# A nanobody against a Chloroflexota cysteine methyltransferase

Target, a cysteine methyltransferase from Chloroflexota (possibly a single domain): MNEQAASPELPLYERIYALVCQIPPGRVATYGQIANIVGGCSARLVGYAMAALRNMERPEVPWQRVINRSGKISIHDPIGKYHQRELLEQEGVYFDRNDQIDFKEFGWLGPP

Starting nanobody, numbered sequentially rather than by an antibody scheme: QVQLAESGGGLVQAGGSLRLSCAASGRTFSLAVMGWFRQAPGKERDFVAGISARSGRKYYADSVKGRFTITRDNYKNTLYLQMDSLKPEDTAVYYCKGVAVLPNSYVYTDVWGQGTLVTVSS

Backbone model:
Amino acid sequence: MNEQAASPELPLYERIYALVCQIPPGRVATYGQIANIVGGCSARLVGYAMAALRNMERPEVPWQRVINRSGKISIHDPIGKYHQRELLEQEGVYFDRNDQIDFKEFGWLGPP
Amino acid sequence: QVQLAESGGGLVQAGGSLRLSCAASGRTFSLAVMGWFRQAPGKERDFVAGISARSGRKYYADSVKGRFTITRDNYKNTLYLQMDSLKPEDTAVYYCKGVAVLPNSYVYTDVWGQGTLVTVSS
């Protein structure tokens, strides 16, 4: 993809977005996984970066592919939660009876 | 920009029924999920019901399940909330909310209506 996980000179949010863009359709990553690969940030900060995409002109960033470590959607607003679920289901991701995604089946292994 | 306009609120006696409408207008957008929220005096805005456009899946708060029915008319781009067996506790300003998305894009915007008052007298 990129020559590296985005240039170290880029703002932190841009590095997060560049990495999230590498998650393939039908795969999911955790906030912690993204934070660990980017470095210098927490899972919470990754969550803030995903939320900041609202109304931004970043049509390419597949924010829906980032979920919590329990395999669940973290969005508290019910309408937003249902939106993320709909997007993931369109990509073939399955939610079990507990609204959890199986990381063994759908988890992203990270960039090559 | 998408705009949402609610109508159908009013005064009704307990046990009665009302149907709320939410008309969407504006440039071509996909309304991926739409729903209803309500805010009683002095309280926070609470989720009532939602519907997903693609799957048609419907969601209800426990407090209204079995009494309220959400539907959507895609031709008219209009969301409905049929409210039956109304209780004084249902008194609130009801707001329509939607998630507007551009086709083939992850860009999205939350859109709110202005609200319509429902008063349920005992």
């Amino acid at each position: 993809m990129n020559e590296q996980a985005a240039s170290p000179e880029l703002p932190l949010y841009e590095r997060i977005y560049a990495l999230v863009c590498q998650i393939p359709p039908g795969r999911v990553a955790t906030y912690g996984q993204i934070a660990n690969i980017v470095g210098g940030c927490s899972a919470r900060l990754v969550g803030y970066a995903m939320a900041a995409l609202r109304n931004m002109e970043r049509p390419e960033v597949p924010w829906q592919r980032v979920i919590n470590r329990s395999g669940k959607i973290s969005i508290h607003d019910p309408i937003g939660k249902y939106h993320q679920r709909e997007l993931l289901e369109q990509e073939g991701v399955y939610f079990d009876r507990n609204d959890q995604i199986d990381f063994k089946e759908f988890g992203w292994l990270g960039p090559p | 920009q998408v705009q949402l306009a609610e109508s159908g609120g009013g005064l009704v006696q307990a046990g009665g029924s009302l149907r709320l409408s939410c008309a969407a207008s504006g440039r071509t957008f996909s309304l991926a999920v739409m729903g209803w929220f309500r805010q009683a005096p002095g309280k926070e805005r609470d989720f009532v019901a939602g519907i997903s456009a693609r799957s048609g899946r419907k969601y209800y708060a426990d407090s209204v399940k079995g009494r309220f029915t959400i539907t959507r008319d895609n031709y008219k781009n209009t969301l409905y909330l049929q409210m039956d067996s109304l209780k004084p506790e249902d008194t609130a300003v009801y707001y329509c909310k939607g998630v507007a998305v551009l086709p083939n894009s992850y860009v999205y915007t939350d859109v709110w209506g202005q609200g319509t008052l429902v008063t349920v007298s005992s």

Nothing was measured at the bench; all structures and effects on binding are a model's predictions.

## The binding loops and the target's helical face

In terms of predicted binding, A32M+R54Y+S55R made the first mutant far inferior to the incumbent, here the starting design. The binder's CDR2 residues Arg54 and Ser55 had hydrogen-bonded to the target's Glu86, while Ala32 in CDR1 grazed its His83. No reliable pose emerged, so crowding near Glu86 was only a possible explanation.

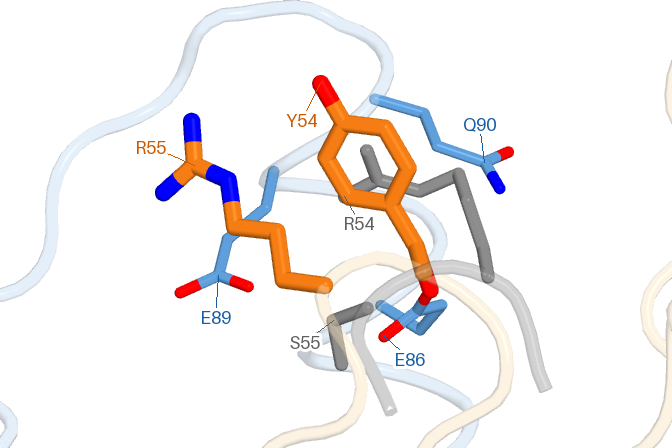
R54Y+S55R near the target's Glu86, Glu89 and Gln90, with old side chains gray, new ones orange and target residues blue. Throughout, dashed lines are the polar contacts of just the one model drawn; a bond that most other predictions lack is treated as absent in the text.

What S52R+Y59M+Y108V did was sharply reduce predicted binding. Ser52 had brushed the target's Tyr82 and Glu86, Tyr59 had rested on Tyr82, and Tyr108 in CDR3 had lain against the target's Arg54, Trp63 and His83. The mutant could not be placed with confidence; losing the aromatic rings may have cost it packing.

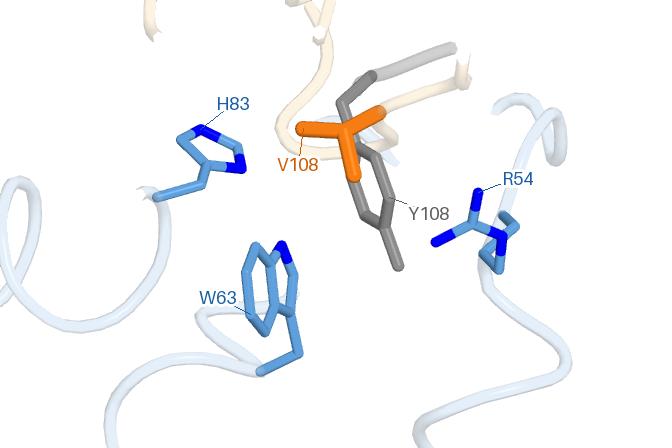
Y108V laid onto the earlier pose, beside the target's Arg54, Trp63 and His83.

Next came V33M+Y106W+Y108M, and the computed verdict was a loss. Val33 had nestled against the target's Ile79, Tyr82 and His83, and Tyr106 had packed and hydrogen-bonded along the target's stretch from Pro59 to Arg65. With Tyr108 also replaced and no trustworthy pose, the blame could not be assigned.

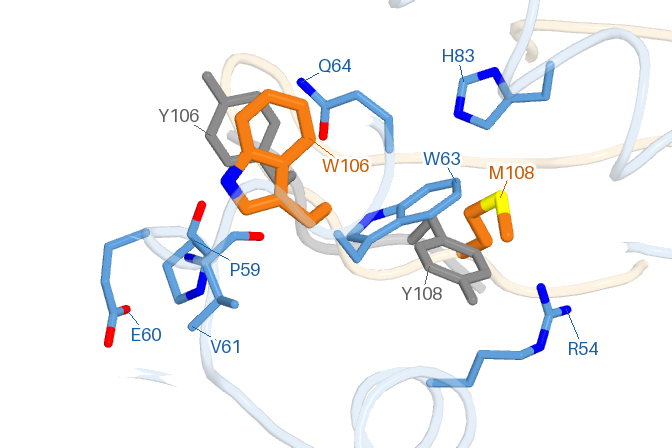
Y106W+Y108M with target residues including Arg54, Pro59, Trp63 and His83.

After G35Y+R54Y, the binder showed a large loss in predicted affinity. Gly35 had lain just within reach of the target's Ile79, perhaps leaving no room for a ring, and the binder's Arg54 had met Glu86 and Gln90. The new pose was uncertain, and neither swap was tested alone.

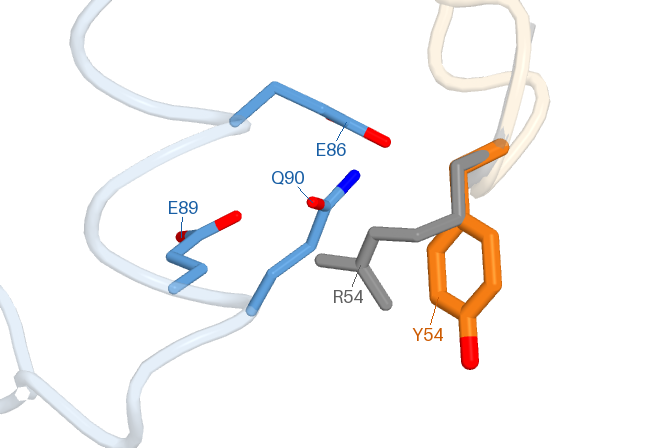
R54Y laid onto the earlier pose, near the target's Glu86, Glu89 and Gln90.

## CDR3 and the surface from Pro59 to His83

With Y106G, affinity was expected to increase, and this mutant became the incumbent. Glycine gave up the tyrosine's extensive contacts and merely skimmed the target's Pro59. The binder's Val107 also left Pro59, and Tyr108 left Trp63. Lost contacts do not explain a gain, though a more flexible CDR3 may have settled with less strain.

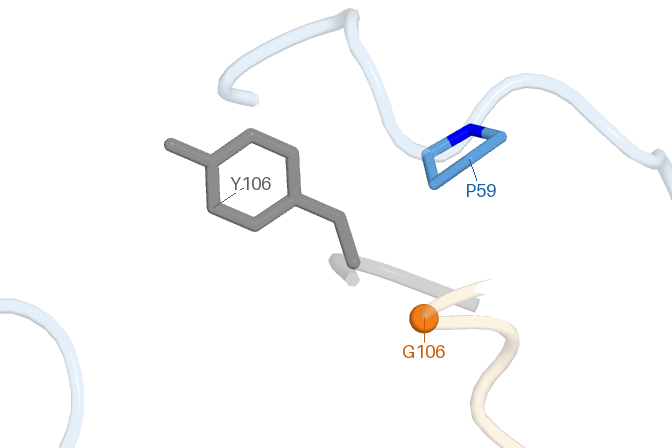
Y106G beside the target's Pro59, with the old binder laid onto the new pose.

Modeling suggested that, upon V33D+K97Y+G106L, the binder lost much of its affinity. Lys97 had formed a salt bridge with the target's Asp77 and leaned on Ile79. No dependable pose remained, but removing that charge and putting an acid in Val33's largely nonpolar surroundings could both have hurt.

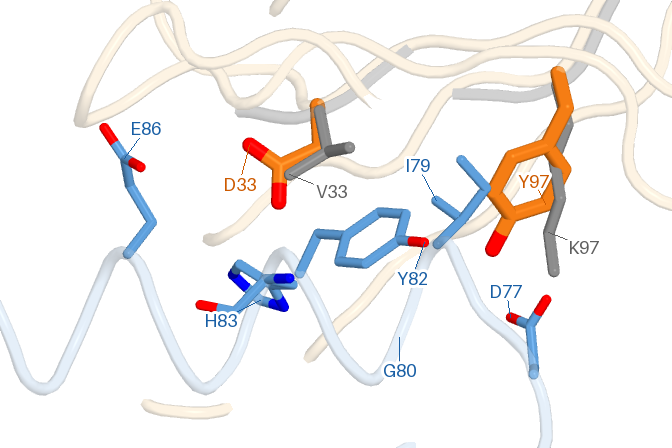
V33D+K97Y laid onto the earlier pose, with the target's Asp77, Ile79, Tyr82 and His83.

As for modeled binding, A32L+K97A left the binder far inferior to the incumbent. Alanine could not replace Lys97's salt bridge, and leucine added bulk near the target's His83. The pose was again unresolved, and the shared loss of Lys97 suggested, without proving, that its charge mattered.

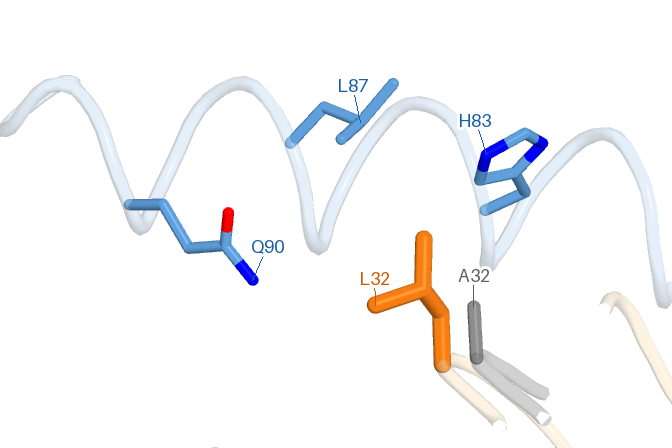
A32L near the target's His83, Leu87 and Gln90.

What V99I+V107G+T109I did was boost predicted binding, and all three swaps were kept. Val99 had packed against the target's His83; the longer isoleucine reached Ile79 too. Gly107 traded valine's contact with the target's Glu57 for a light touch on Pro59, and Ile109 brushed Asn55 where threonine had had no steady partner. Fuller hydrophobic packing at 99 was a plausible cause, though not an isolated one.

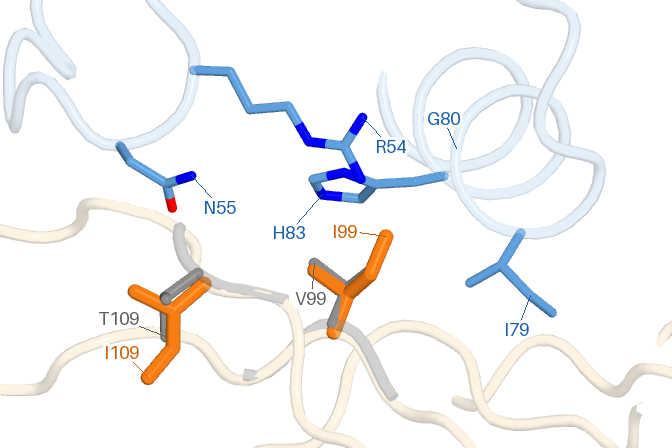
V99I+T109I with the target's Arg54, Asn55, Ile79 and His83.

## The contacts along Tyr82, His83 and Glu86

For S55A+Y59S+Y108W, the computed verdict was a heavy loss. The swaps removed Ser55's hydroxyl near the target's Glu86, took Tyr59's ring off Tyr82, and enlarged Tyr108, which by then lay against His83 and Leu87. Without a credible pose, these possible costs could not be separated.

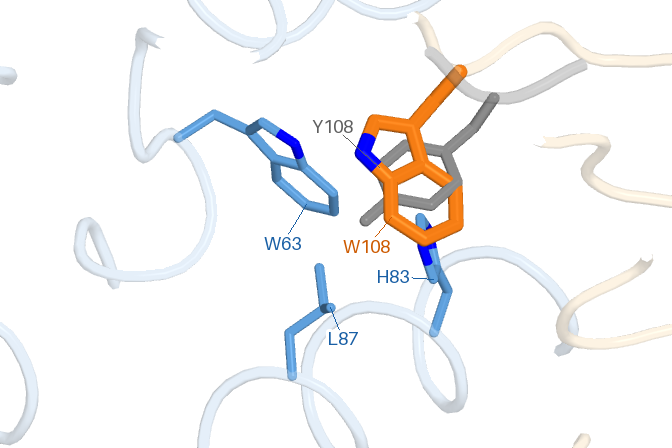
Y108W beside the target's Trp63, His83 and Leu87.

After Y59R+I99G+G107T, predicted affinity fell far below the incumbent's. Gly107 had only skimmed the target's Pro59, but Tyr59 had covered Tyr82, and Ile99 had packed against Ile79 and His83. The model found no convincing arrangement, perhaps because so much nonpolar surface had gone.

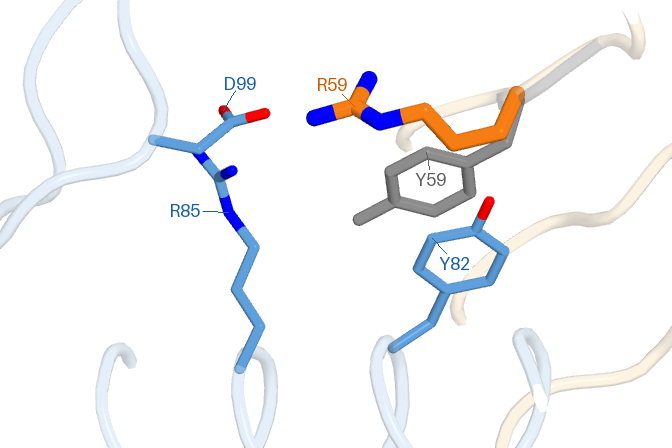
Y59R laid onto the earlier pose, near the target's Tyr82, Arg85 and Asp99.

With A32S+S52V+N104R, affinity was expected to stay about level, and the incumbent stood. Ser32 hydrogen-bonded to the target's His83 and Val52 packed against Glu86, both firmer contacts than before. However, the binder's Ser55 lost its hydrogen bonds to Glu86, possibly offsetting them. Position 104 had no steady partner either way.

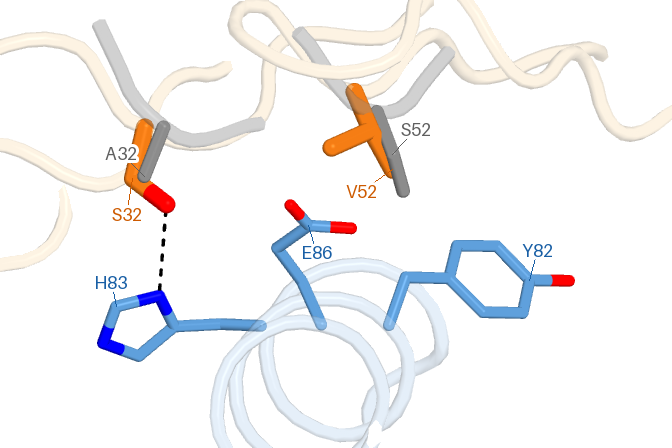
A32S+S52V with the target's Tyr82, His83 and Glu86.

Modeling suggested that, upon A32S alone, the binder roughly retained its affinity, and the swap was not kept. The hydrogen bond to the target's His83 again replaced alanine's glancing contact. A hydroxyl must shed water to form such a bond, which may have canceled the benefit.

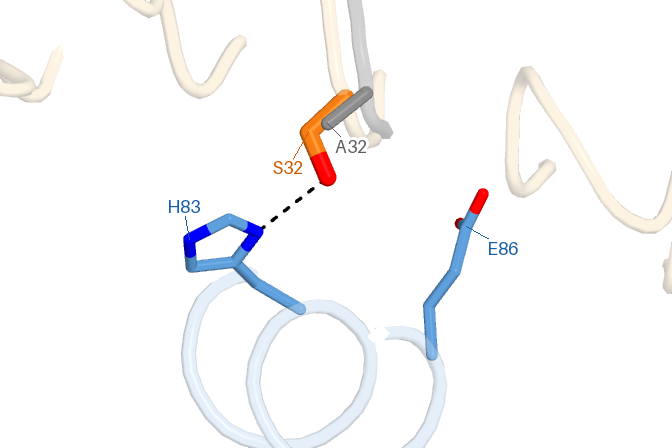
A32S near the target's His83 and Glu86.

In terms of predicted binding, Y59R+Y108K+I109V made the binder far inferior to the incumbent. Ile109 had only grazed the target's Asn55, whereas the tyrosines had covered Tyr82, His83 and Leu87. No firm pose emerged, but flexible, charged side chains were probably poor substitutes for those rings.

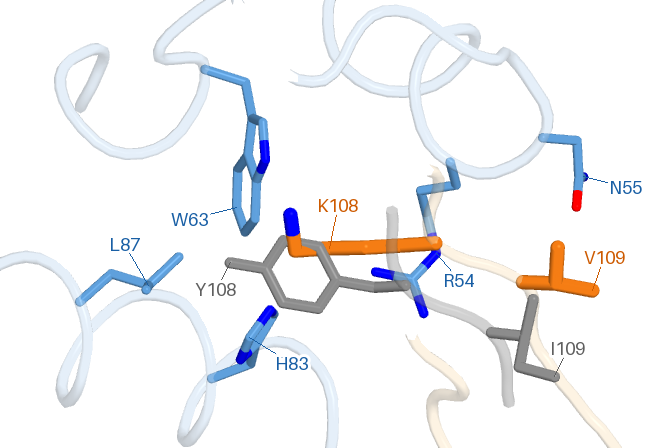
Y108K+I109V with the target's Arg54, Asn55, Trp63, His83 and Leu87.

## CDR2 at Glu86 and CDR1 at His83

What S52V+S55T did was raise predicted affinity, giving a new incumbent. Val52 packed against the target's Glu86, while Thr55 only brushed it, giving up serine's hydrogen bonds. The binder's Arg54 now formed a salt bridge with Glu86. That bridge had not appeared when S52V came with Ser55 still in place, so the pair may have worked by repositioning the arginine.

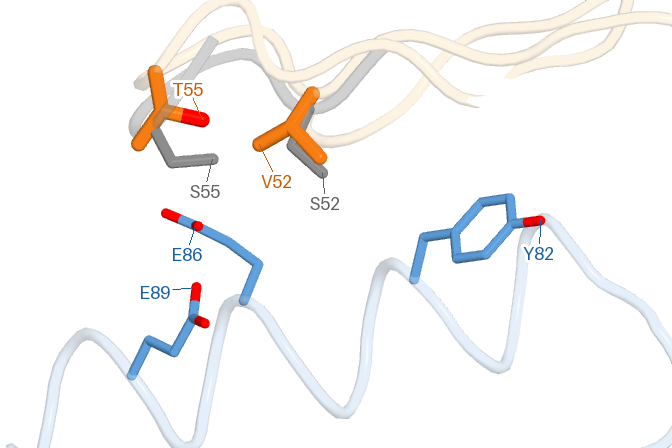
S52V+S55T beside the target's Tyr82, Glu86 and Glu89.

A32S was tried on this new background, and the computed verdict was about neutral, so the incumbent stayed. Ser32 bonded to the target's His83 as before, while the binder's Ser105 lost a hydrogen bond to the target's Glu57.

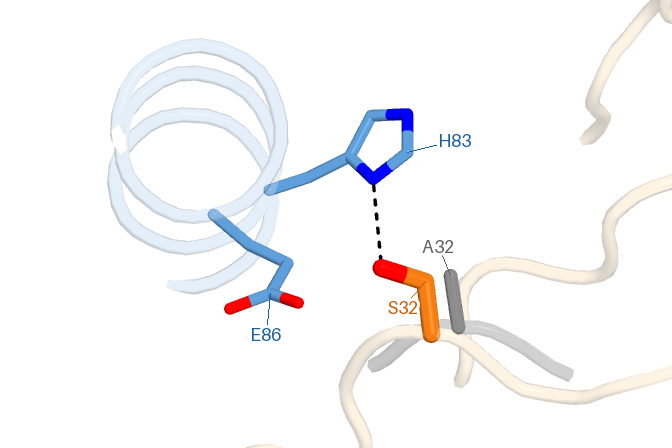
A32S with the target's His83 and Glu86.

After A32S+A53W+V101L, the binder showed a gain in predicted affinity, and the swaps were carried forward. Ser32 again gained its bond to His83 and Ser105 lost its own. Since A32S alone had been neutral, the gain presumably involved Trp53, Leu101 or both. Neither position steadily touched the target before or after, so the contacts did not explain it.

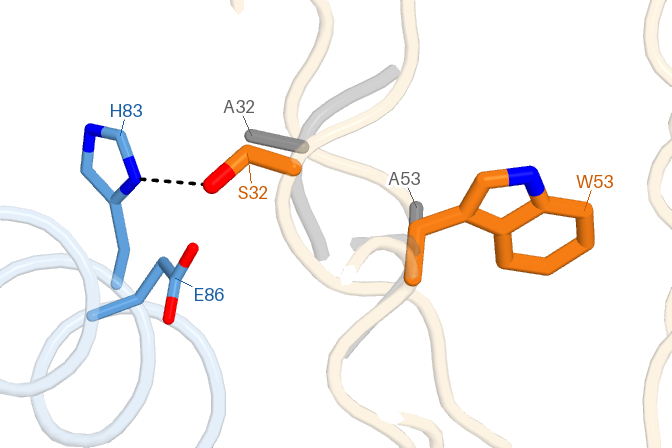
A32S+A53W near the target's His83 and Glu86.

With V33M, affinity was expected to decrease steeply, and the swap was dropped. Methionine met the same target residues as valine: Ile79, Tyr82 and His83. The binder's Phe47 even gained contact with Ile79, and its Asp110 was no longer close to the like-charged Asp77. These changes did not account for the loss, though a long, flexible side chain may have fitted worse than compact valine.

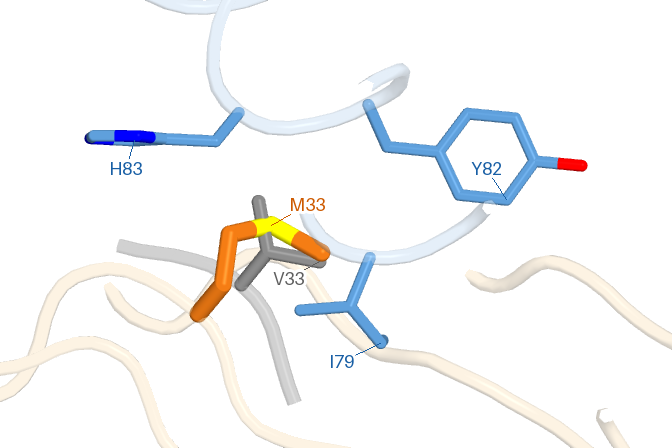
V33M against the target's Ile79, Tyr82 and His83.

## What this target wants from a binder

The best design carried Y106G, V99I+V107G+T109I, S52V+S55T and A32S+A53W+V101L. It had a confidently modeled interface and was predicted to bind far better than the start.

Final nanobody: QVQLAESGGGLVQAGGSLRLSCAASGRTFSLSVMGWFRQAPGKERDFVAGIVWRTGRKYYADSVKGRFTITRDNYKNTLYLQMDSLKPEDTAVYYCKGIALLPNSGGYIDVWGQGTLVTVSS

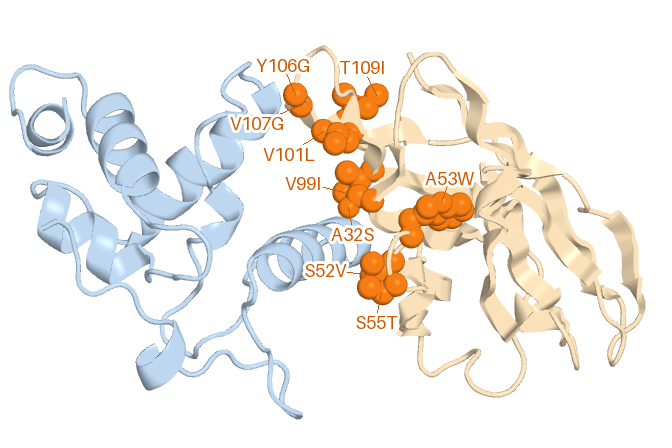
The final complex, with the target pale blue, the binder pale orange and the side chains that differ from the start as orange spheres.

The predictions favored nonpolar packing over the target's Pro78, Ile79, Tyr82, His83 and Leu87. The binder supplied it with compact Val33, branched Ile99, the framework rings Phe37 and Phe47, and Tyr59 and Tyr108. Every mutant that replaced either of these tyrosines fared worse, though always with other swaps present.

Around that core, the favored design paired charges: the binder's Lys97 with the target's Asp77, Arg54 with Glu86, Arg57 with Glu89, and Asp110 with the target's Arg54. Val52 with Thr55 suited the Glu86 region, and glycine suited position 106, while Ser32's hydrogen bond offered no clear benefit alone.

The clearest thing to avoid was methionine at 33. Combined swaps also argued, less directly, against bulk at 32 or 35 and against removing the binder's positive charge at 54 or 97. Additional contacts were no guarantee of better predicted binding.